The site on this MarR family DNA-binding transcriptional regulator from Streptosporangiales poses a problem of charge and fit. It is rich in arginines, with small nonpolar patches and exposed backbone between them. A binder has to accommodate these long, positive side chains and compensate any polar group that it strips of water.

Target sequence: MPSQPRDLAHDLSQILRDLVTLIRRSTDPGLLSAPQISILSSLEHGPRRITALAGEHGVRTPTMTTHITRLQAAGTVHRGTDAADGRAVVVELTDHGRRLLATARQARIDHLTARLRHLTDDERSAIAAALPHLAKLTAAPDPESLPPAARTPRRDQEDQEN

The starting design, a 94-residue minibinder: MSFRERLLDEAERVLEYYRENGRRPPPPPRPPRSERKRERNLADFRPEDIVEEFEMAEEAGDDEDLEDLLYSIEDWLYWWGDEEDVERMIRLLR

Computed backbone of the complex, before any changes:
């Protein structure tokens, strides 16, 4: 087994790419797209302000408002006012939106479950044992020294030179 | 060059590399950390999701969002989308 951090990072990077492709393909958007699933997930535990959703999803408020308008038109969310602050507009899931989100999540789980059935009991146990350690990686502080290959690449050099 | 033209040009470059080499191109050099703004994780976006997100930012009329989004889509092109995904994104943008 590779024990050197560089070798492990290389192997992990390849597996993550393949797993992300697998998950991406299991999210067939007959009902909800990936960004819709993400926004509805943010609303799962109660109403949220549009500005908070925008910040959480890495967009500015006008773009999030466009998302919310389309989700409302599809019947998955509705706008209301914050009970504690009647001037604030909040967004919350409808019953229809909750059901669609649950359906989309179940479809992903069913897909992964079917694939996990091809593994032996020992292999599934090894994956299960690794999950807490992988969780530590995602919780670690963002070191400014991450290798460039592990970060979002930029095309600014070519675009700025054109 | 419009935001859409910039995106198409980059995606077509990536697709051409795939066709010539059978693998994704190496990512370009990264800018200094102090010049990077907002980064989004688009790893689980399908080409249709990418295009939808781009078009919502266009509809909103927020050029700053479009600049940030192009940066994140370029990451997707070099790291997450495979040849079929990139080809499909190009077709949707045209």
């Amino acid at each position: 087994m590779p024990s050197q951090p560089r070798d492990l990072a290389h192997d992990l990077s390849q597996i993550l790419r393949d797993l992300v492709t697998l998950i991406r393909r299991s999210t067939d958007p007959g009902l909800l797209s990936a960004p819709q699933i993400s926004i509805l997930s943010s609303l799962e535990h109660g109403p949220r302000r549009i500005t908070a959703l925008a910040g959480e999803h890495g967009v500015r408020t006008p773009t999030m408002t466009t998302h919310i308008t389309r989700l409302q038109a599809a019947g998955t969310v509705h706008r209301g006012t914050d009970a504690a602050d009647g001037r604030a507009v909040v967004v919350e899931l409808t019953d229809h939106g909750r059901r669609l989100l649950a359906t989309a999540r179940q479809a992903r789980i069913d897909h992964l479950t079917a694939r996990l059935r091809h593994l032996t009991d020992d292999e599934r146990s090894a994956i299960a044992a690794a999950l807490p350690h992988l969780a530590k990686l995602t919780a670690a502080p963002d070191p400014e020294s991450l290798p460039p290959a592990a970060r979002t690449p930029r095309r600014d050099q070519e675009d700025q030179e054109n | 060059m419009s935001f859409r033209e910039r995106l198409l040009d980059e995606a077509e470059r990536v697709l051409e590399y795939y066709r010539e080499n059978g693998r994704r191109p190496p990512p370009p050099p990264r800018p200094p950390r102090s010049e990077r703004k907002r980064e989004r994780n688009l790893a689980d976006f399908r080409p249709e999701d990418i295009v939808e997100e781009f078009e919502m930012a266009e509809e909103a009329g927020d050029d700053e969002d479009l600049e940030d989004l192009l940066y994140s889509i370029e990451d997707w092109l070099y790291w997450w989308g495979d040849e079929e995904d990139v080809e499909r994104m190009i077709r949707l943008l045209r």

All structures here are modelled, and every statement about binding is a prediction drawn from the modelled interface, not a measurement. Each mutant is made from the best design so far, the incumbent, and compared with it.

## Mutant 1: Arg46Asn/Met56Ile

The binder's loop residue Arg46 rests against target Arg24, while Met56, in binder helix 2, lies on target Thr66, His67 and Arg70. Predicted binding is much stronger, and this mutant becomes the incumbent.

The binder shifts, and Asn46 hydrogen-bonds to the backbone and side chain of target Arg24, while Ile56 keeps methionine's partners. Exchanging like charges for hydrogen bonding plausibly helps, as may a less flexible side chain at 56, but the contributions cannot be separated.

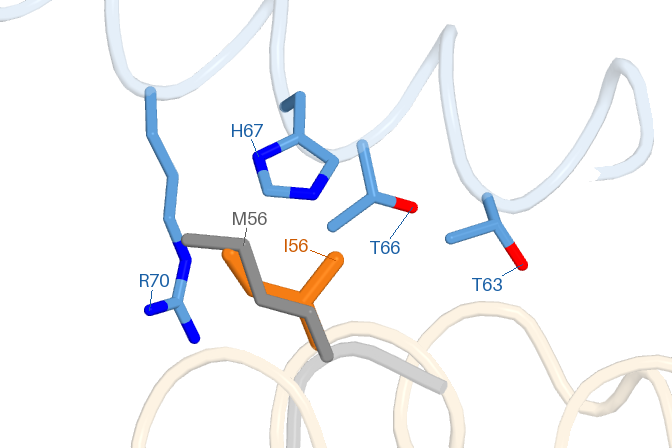
Met56Ile beside target Thr63, Thr66, His67 and Arg70, with the old side chain gray, the new one orange and target residues blue. In every panel, a dashed line is a polar contact in that particular model; some don't hold up in repeat predictions, and the text doesn't count them.

## Mutant 2: Arg24Leu/Glu53Asp

The binder's own Arg24, in a loop, lies against the similarly charged target Arg17, and Glu53 in helix 2 hydrogen-bonds to target His67. The mutant is predicted to bind worse and is dropped.

Leu24 only grazes Arg17, and Asp53 contacts target Pro35 instead of bonding to His67. Aspartate is probably too short to reach the histidine, which may outweigh any relief of repulsion.

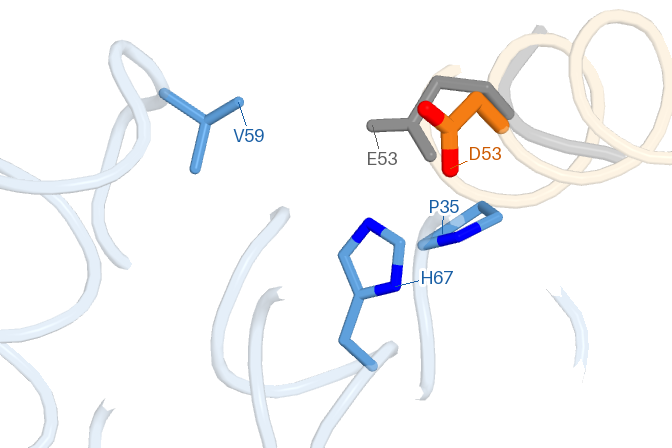
Glu53Asp with target Pro35, Val59 and His67.

## Mutant 3: Glu52Arg/Asp65Val

Glu52 in binder helix 2 forms a salt bridge with target Arg70. Asp65 in helix 3 sits against target Val59 and Arg60, hydrogen-bonding to the Arg60 backbone and to Thr63. Together the replacements are predicted to impair binding severely, so the incumbent stays.

Arg52 hardly engages the target, and Val65 merely leans on Arg60. Valine's side chain cannot hydrogen-bond, and arginine brings positive charge to a positive surface; either could be costly.

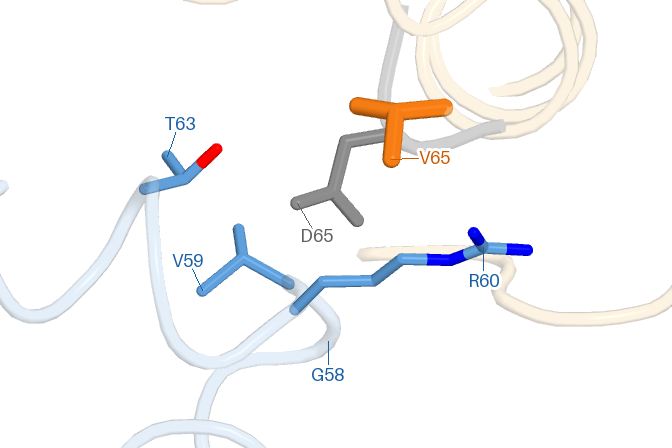
Asp65Val with target Gly58, Val59, Arg60 and Thr63.

## Mutant 4: Glu64Tyr/Asp68Trp

In binder helix 3, Glu64 makes a salt bridge with target Arg60, which Asp68 only brushes. Predicted binding is about the same, and neither replacement is kept.

The binder repositions, with Tyr64 against Arg60 and Trp68 lacking a stable partner. The salt bridge appears replaceable, perhaps because an aromatic ring also suits arginine and binder Asp62 still supplies a countercharge.

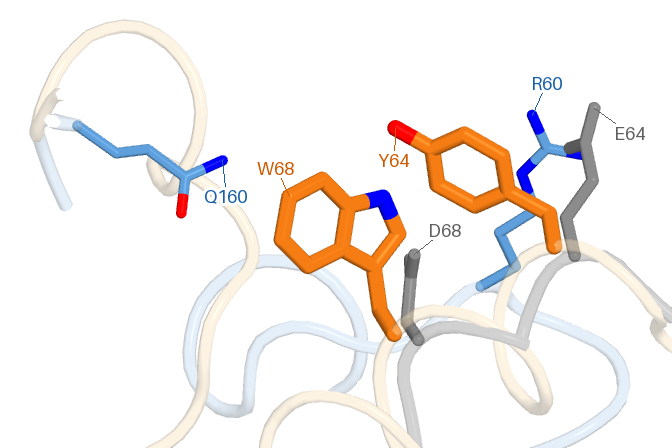
Glu64Tyr/Asp68Trp with target Arg60 and Gln160.

## Mutant 5: Asp44Asn/Phe45Tyr

In the binder loop before helix 2, Asp44 skims target Val20, Arg24 and Ala34, and Phe45 rests on target Pro35. This pair is predicted to improve binding and is carried forward.

Asn44 remains peripheral, while Tyr45 covers Ala34 as well as Pro35. Binder Asp49 gains a hydrogen bond to the Ala34 backbone, and binder Arg33 pairs with target Glu144, although Glu52 loses its bridge to target Arg70. Better seating around Ala34 may explain the gain, with neither replacement tested alone.

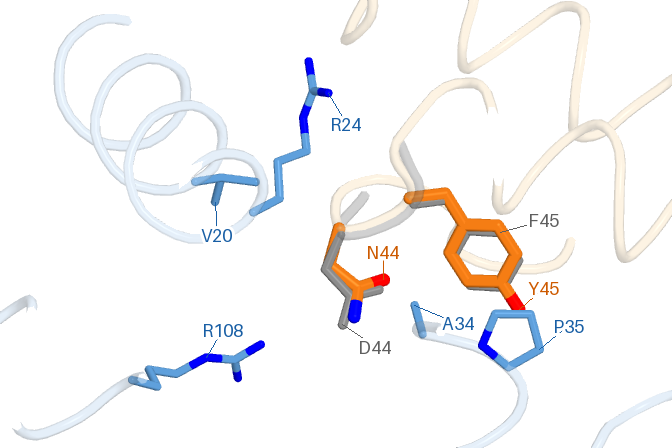
Asp44Asn/Phe45Tyr with target Val20, Arg24, Ala34 and Pro35.

## Mutant 6: Asn41Ile/Glu52Val

Binder loop residue Asn41 has no lasting target contact, and Glu52 now hydrogen-bonds to target Ser33. Predicted binding is weaker, and the incumbent stands.

Ile41 reaches target Arg151, but Val52 scarcely meets target Arg70, and binder Asp49 loses its backbone bond. The added packing probably fails to repay the lost polar contacts.

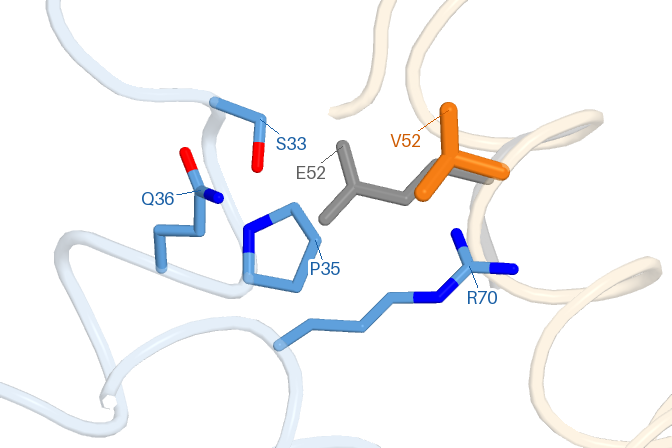
Glu52Val with target Ser33, Pro35, Gln36 and Arg70.

## Mutant 7: Arg33Glu/Asn46Glu

Binder loop residue Arg33 pairs with target Glu144 near target Arg154, while Asn46 bonds to target Arg24. The mutant is predicted to bind far worse and is discarded.

Glu33 only grazes target Asp159. Glu46 forms a salt bridge with Arg24 but gives up asparagine's hydrogen bonds, and binder Asp49 and Trp80 lose theirs too. Opposite charge may be a poor substitute here, since a carboxylate cannot donate a hydrogen bond as an amide can, though the charge reversal at 33 may also contribute.

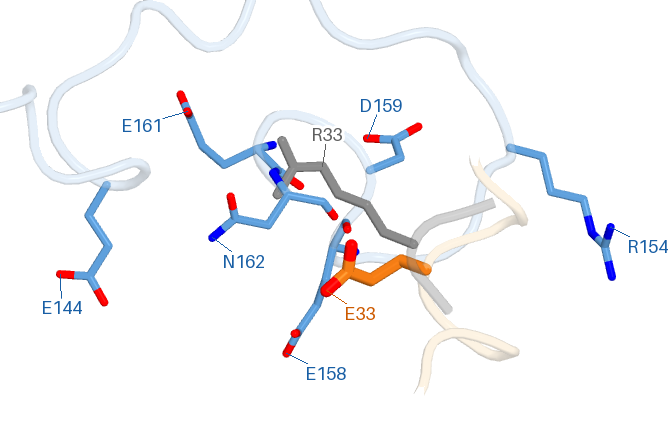
Arg33Glu with target Glu144, Arg154 and Asp159.

## Mutant 8: Ser34Ala/Trp79Glu

Ser34, in a binder loop, has no regular partner on the target, and Trp79 in helix 3 just brushes target Arg17. Predicted binding is essentially unchanged, so the incumbent remains.

Ala34 is equally detached. Glu79 gains a salt bridge to Arg17 and bonds to it through its own backbone, while binder Arg33 parts from target Glu144. These changes may cancel, or each may be worth little.

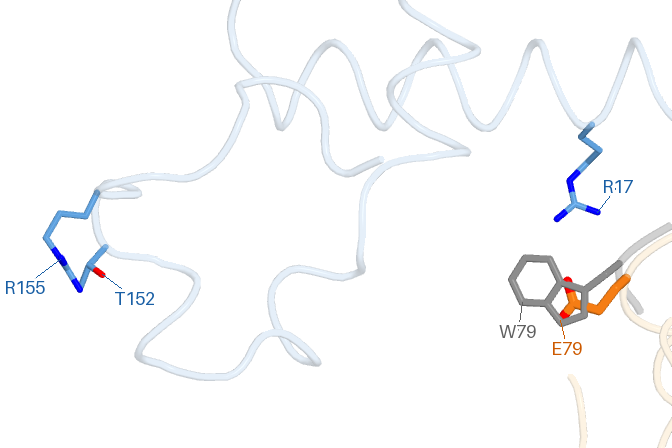
Trp79Glu with target Arg17, Thr152 and Arg155.

## Mutant 9: Glu35Asp/Trp79Glu

Trp79, at the fringe of target Arg17, is now replaced alongside binder loop residue Glu35, which makes no persistent contact. The mutant is predicted to bind about as well as the incumbent and is not adopted.

Asp35 finds no partner, Glu79 engages Arg17 as before, and the Arg33 bridge again disappears. Exposed ion pairs often yield little because water already stabilizes their charges.

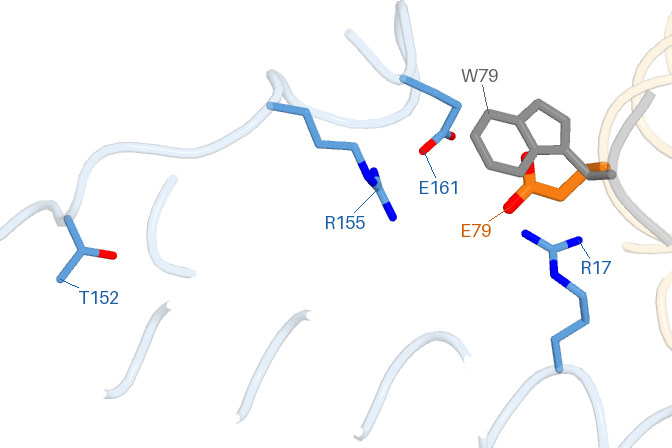
Trp79Glu with target Arg17, Thr152, Arg155 and Glu161.

## Mutant 10: Arg38Leu/Glu59Ala

Binder loop residue Arg38 lies on target Gly58. Glu59 in helix 2 touches target Thr66 and forms a salt bridge with target Arg70. The replacements are predicted to impair binding and are set aside.

Leu38 preserves the Gly58 contact, whereas Ala59 no longer holds the target. Losing the glutamate's reach and charge is the likelier cause.

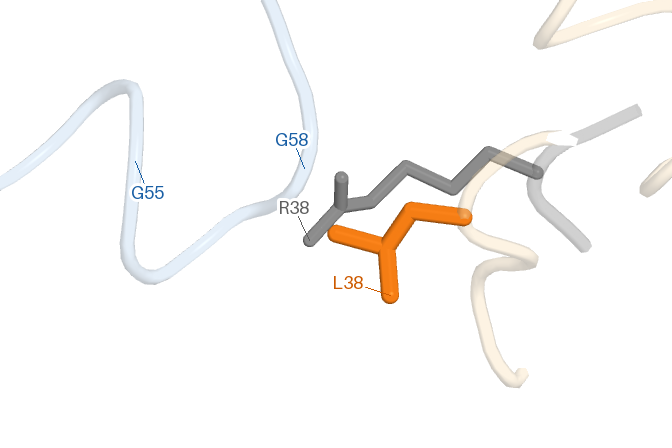
Arg38Leu with target Gly55 and Gly58.

## Mutant 11: Glu20Arg/Trp79Glu

Glu20 in binder helix 1 has no stable target contact, and Trp79 lightly meets target Arg17. Predicted binding holds level, leaving the incumbent in place.

Arg20 stays unengaged, and Glu79 bonds to Arg17 through its backbone, this time without a salt bridge. Tryptophan and glutamate thus seem similarly acceptable at 79.

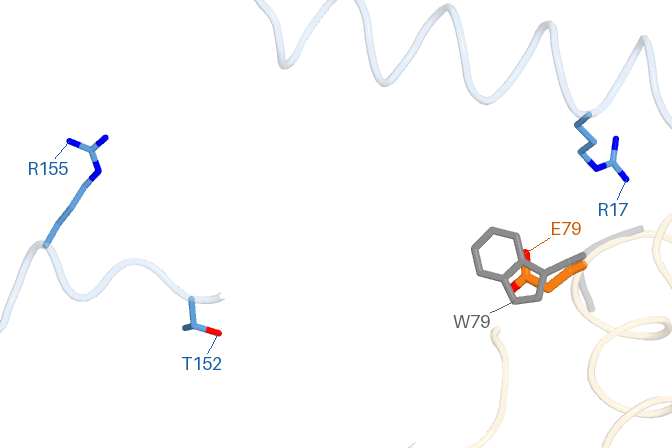
Trp79Glu beside target Arg17, Thr152 and Arg155.

## Mutant 12: Leu7Ala/Ile56Thr

Leu7 in binder helix 1 is outside the interface, while Ile56 sits on target Thr66, His67 and Arg70. There is little change in predicted binding, and the pair is not retained.

Ala7 remains out of contact. Thr56 keeps isoleucine's partners, adds target Thr63 and hydrogen-bonds to Arg70, while binder Asp62 loses its bridge to target Arg60. Threonine shares isoleucine's branching near the backbone, which may suit this partly polar patch.

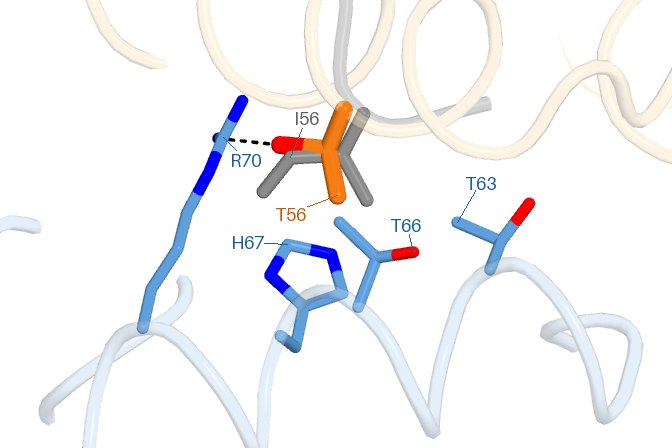
Ile56Thr with target Thr63, Thr66, His67 and Arg70.

## Mutant 13: Glu20Arg/Glu52Asp

Binder Glu20 has no target partner, and Glu52 hydrogen-bonds to target Ser33. Predicted binding is weaker, so the incumbent is unchanged.

Arg20 again contacts nothing consistently. Asp52 trades Ser33 for a salt bridge with target Arg70, and binder Asp49 loses its bond to target Ala34. Since Glu20Arg appears tolerated in mutant 11, the shorter side chain at 52 is the probable cause, despite its conserved charge.

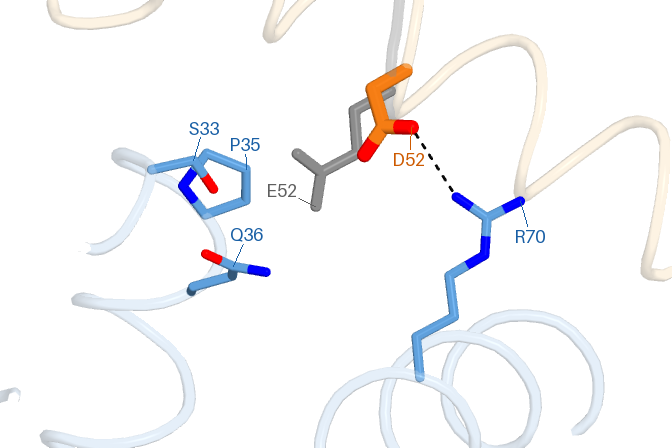
Glu52Asp with target Ser33, Pro35, Gln36 and Arg70.

## Mutant 14: Arg33Lys/Asp49Ile

Binder Arg33 pairs with target Glu144. Asp49 in helix 2 lies against target Ala34 and Pro35 and bonds to the Ala34 backbone. This mutant is predicted to bind much worse and goes no further.

Lys33 touches Glu144 without a salt bridge, and Ile49 rests on target Ser33 and Pro35. The binder moves, and its Asn46 and Glu52 lose their hydrogen bonds. The Arg33 bridge vanishes in other mutants without net cost, so suspicion falls on isoleucine, which cannot satisfy the backbone group.

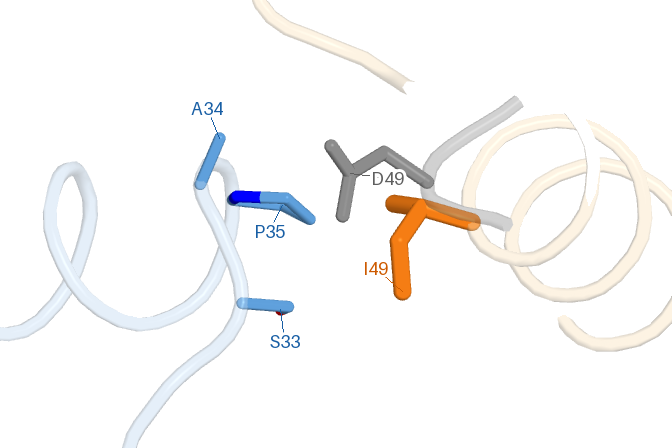
Asp49Ile with target Ser33, Ala34 and Pro35.

## Mutant 15: Glu52Asn/Glu59Gln

Binder Glu52 bonds to target Ser33, and Glu59 touches target Thr66 while pairing with Arg70. Converting them to amides is predicted to impair binding, and the incumbent is kept.

Asn52 and Gln59 both hydrogen-bond to Arg70, and Gln59 still meets Thr66. However, the salt bridge, the Ser33 bond and binder Asp49's bond to target Ala34 are gone. Lost charge, shorter reach at 52, or both may be responsible.

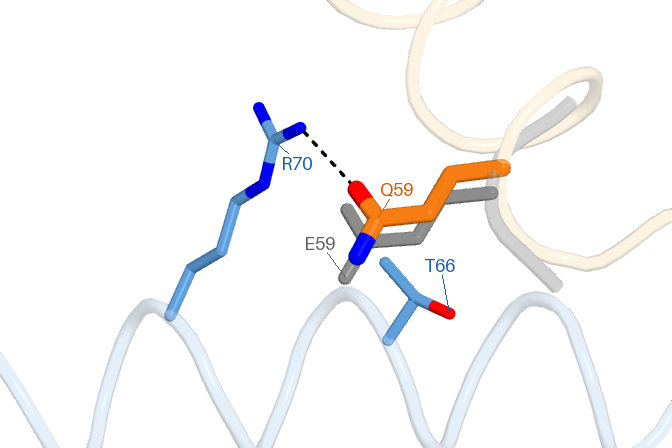
Glu59Gln with target Thr66 and Arg70.

## What the predictions favor

The best design overall is mutant 5, which carries Asp44Asn/Phe45Tyr/Arg46Asn/Met56Ile and is predicted to bind far better than the start.

Final sequence: MSFRERLLDEAERVLEYYRENGRRPPPPPRPPRSERKRERNLANYNPEDIVEEFEIAEEAGDDEDLEDLLYSIEDWLYWWGDEEDVERMIRLLR

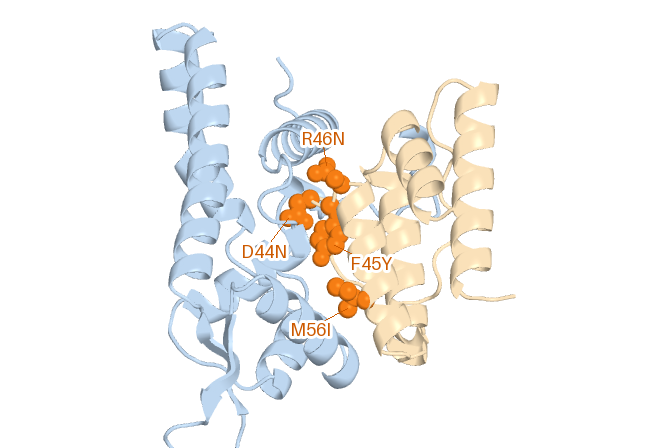
The final complex, with the target pale blue, the binder pale orange and side chains that differ from the start as orange spheres.

The predictions favor an acidic binder face with well-placed hydrogen bonds, although paired replacements leave each position's role an inference. At its center, the amide of binder Asn46 holds target Arg24, aromatic Tyr45 covers target Ala34 and Pro35, and Asp49 meets the Ala34 backbone. Glutamate's length and charge appear to suit binder positions 52, 53 and 59, facing target Ser33, His67 and Arg70 respectively. Position 56 accepts branched isoleucine or threonine, and Asp65 supplies hydrogen bonds at target Arg60 and Thr63. Binder Trp80, Asp82 and Asp85 also engage the target's arginines but are untested.

Positions 64, 68 and 79 seem more tolerant. The predictions argue against nonpolar replacements for the hydrogen-bonding acids, shortening the helix 2 glutamates, and placing arginine at 46 or 52. They also disfavor gaining a salt bridge at the expense of the hydrogen bonds around target Arg24, Ser33 and Ala34.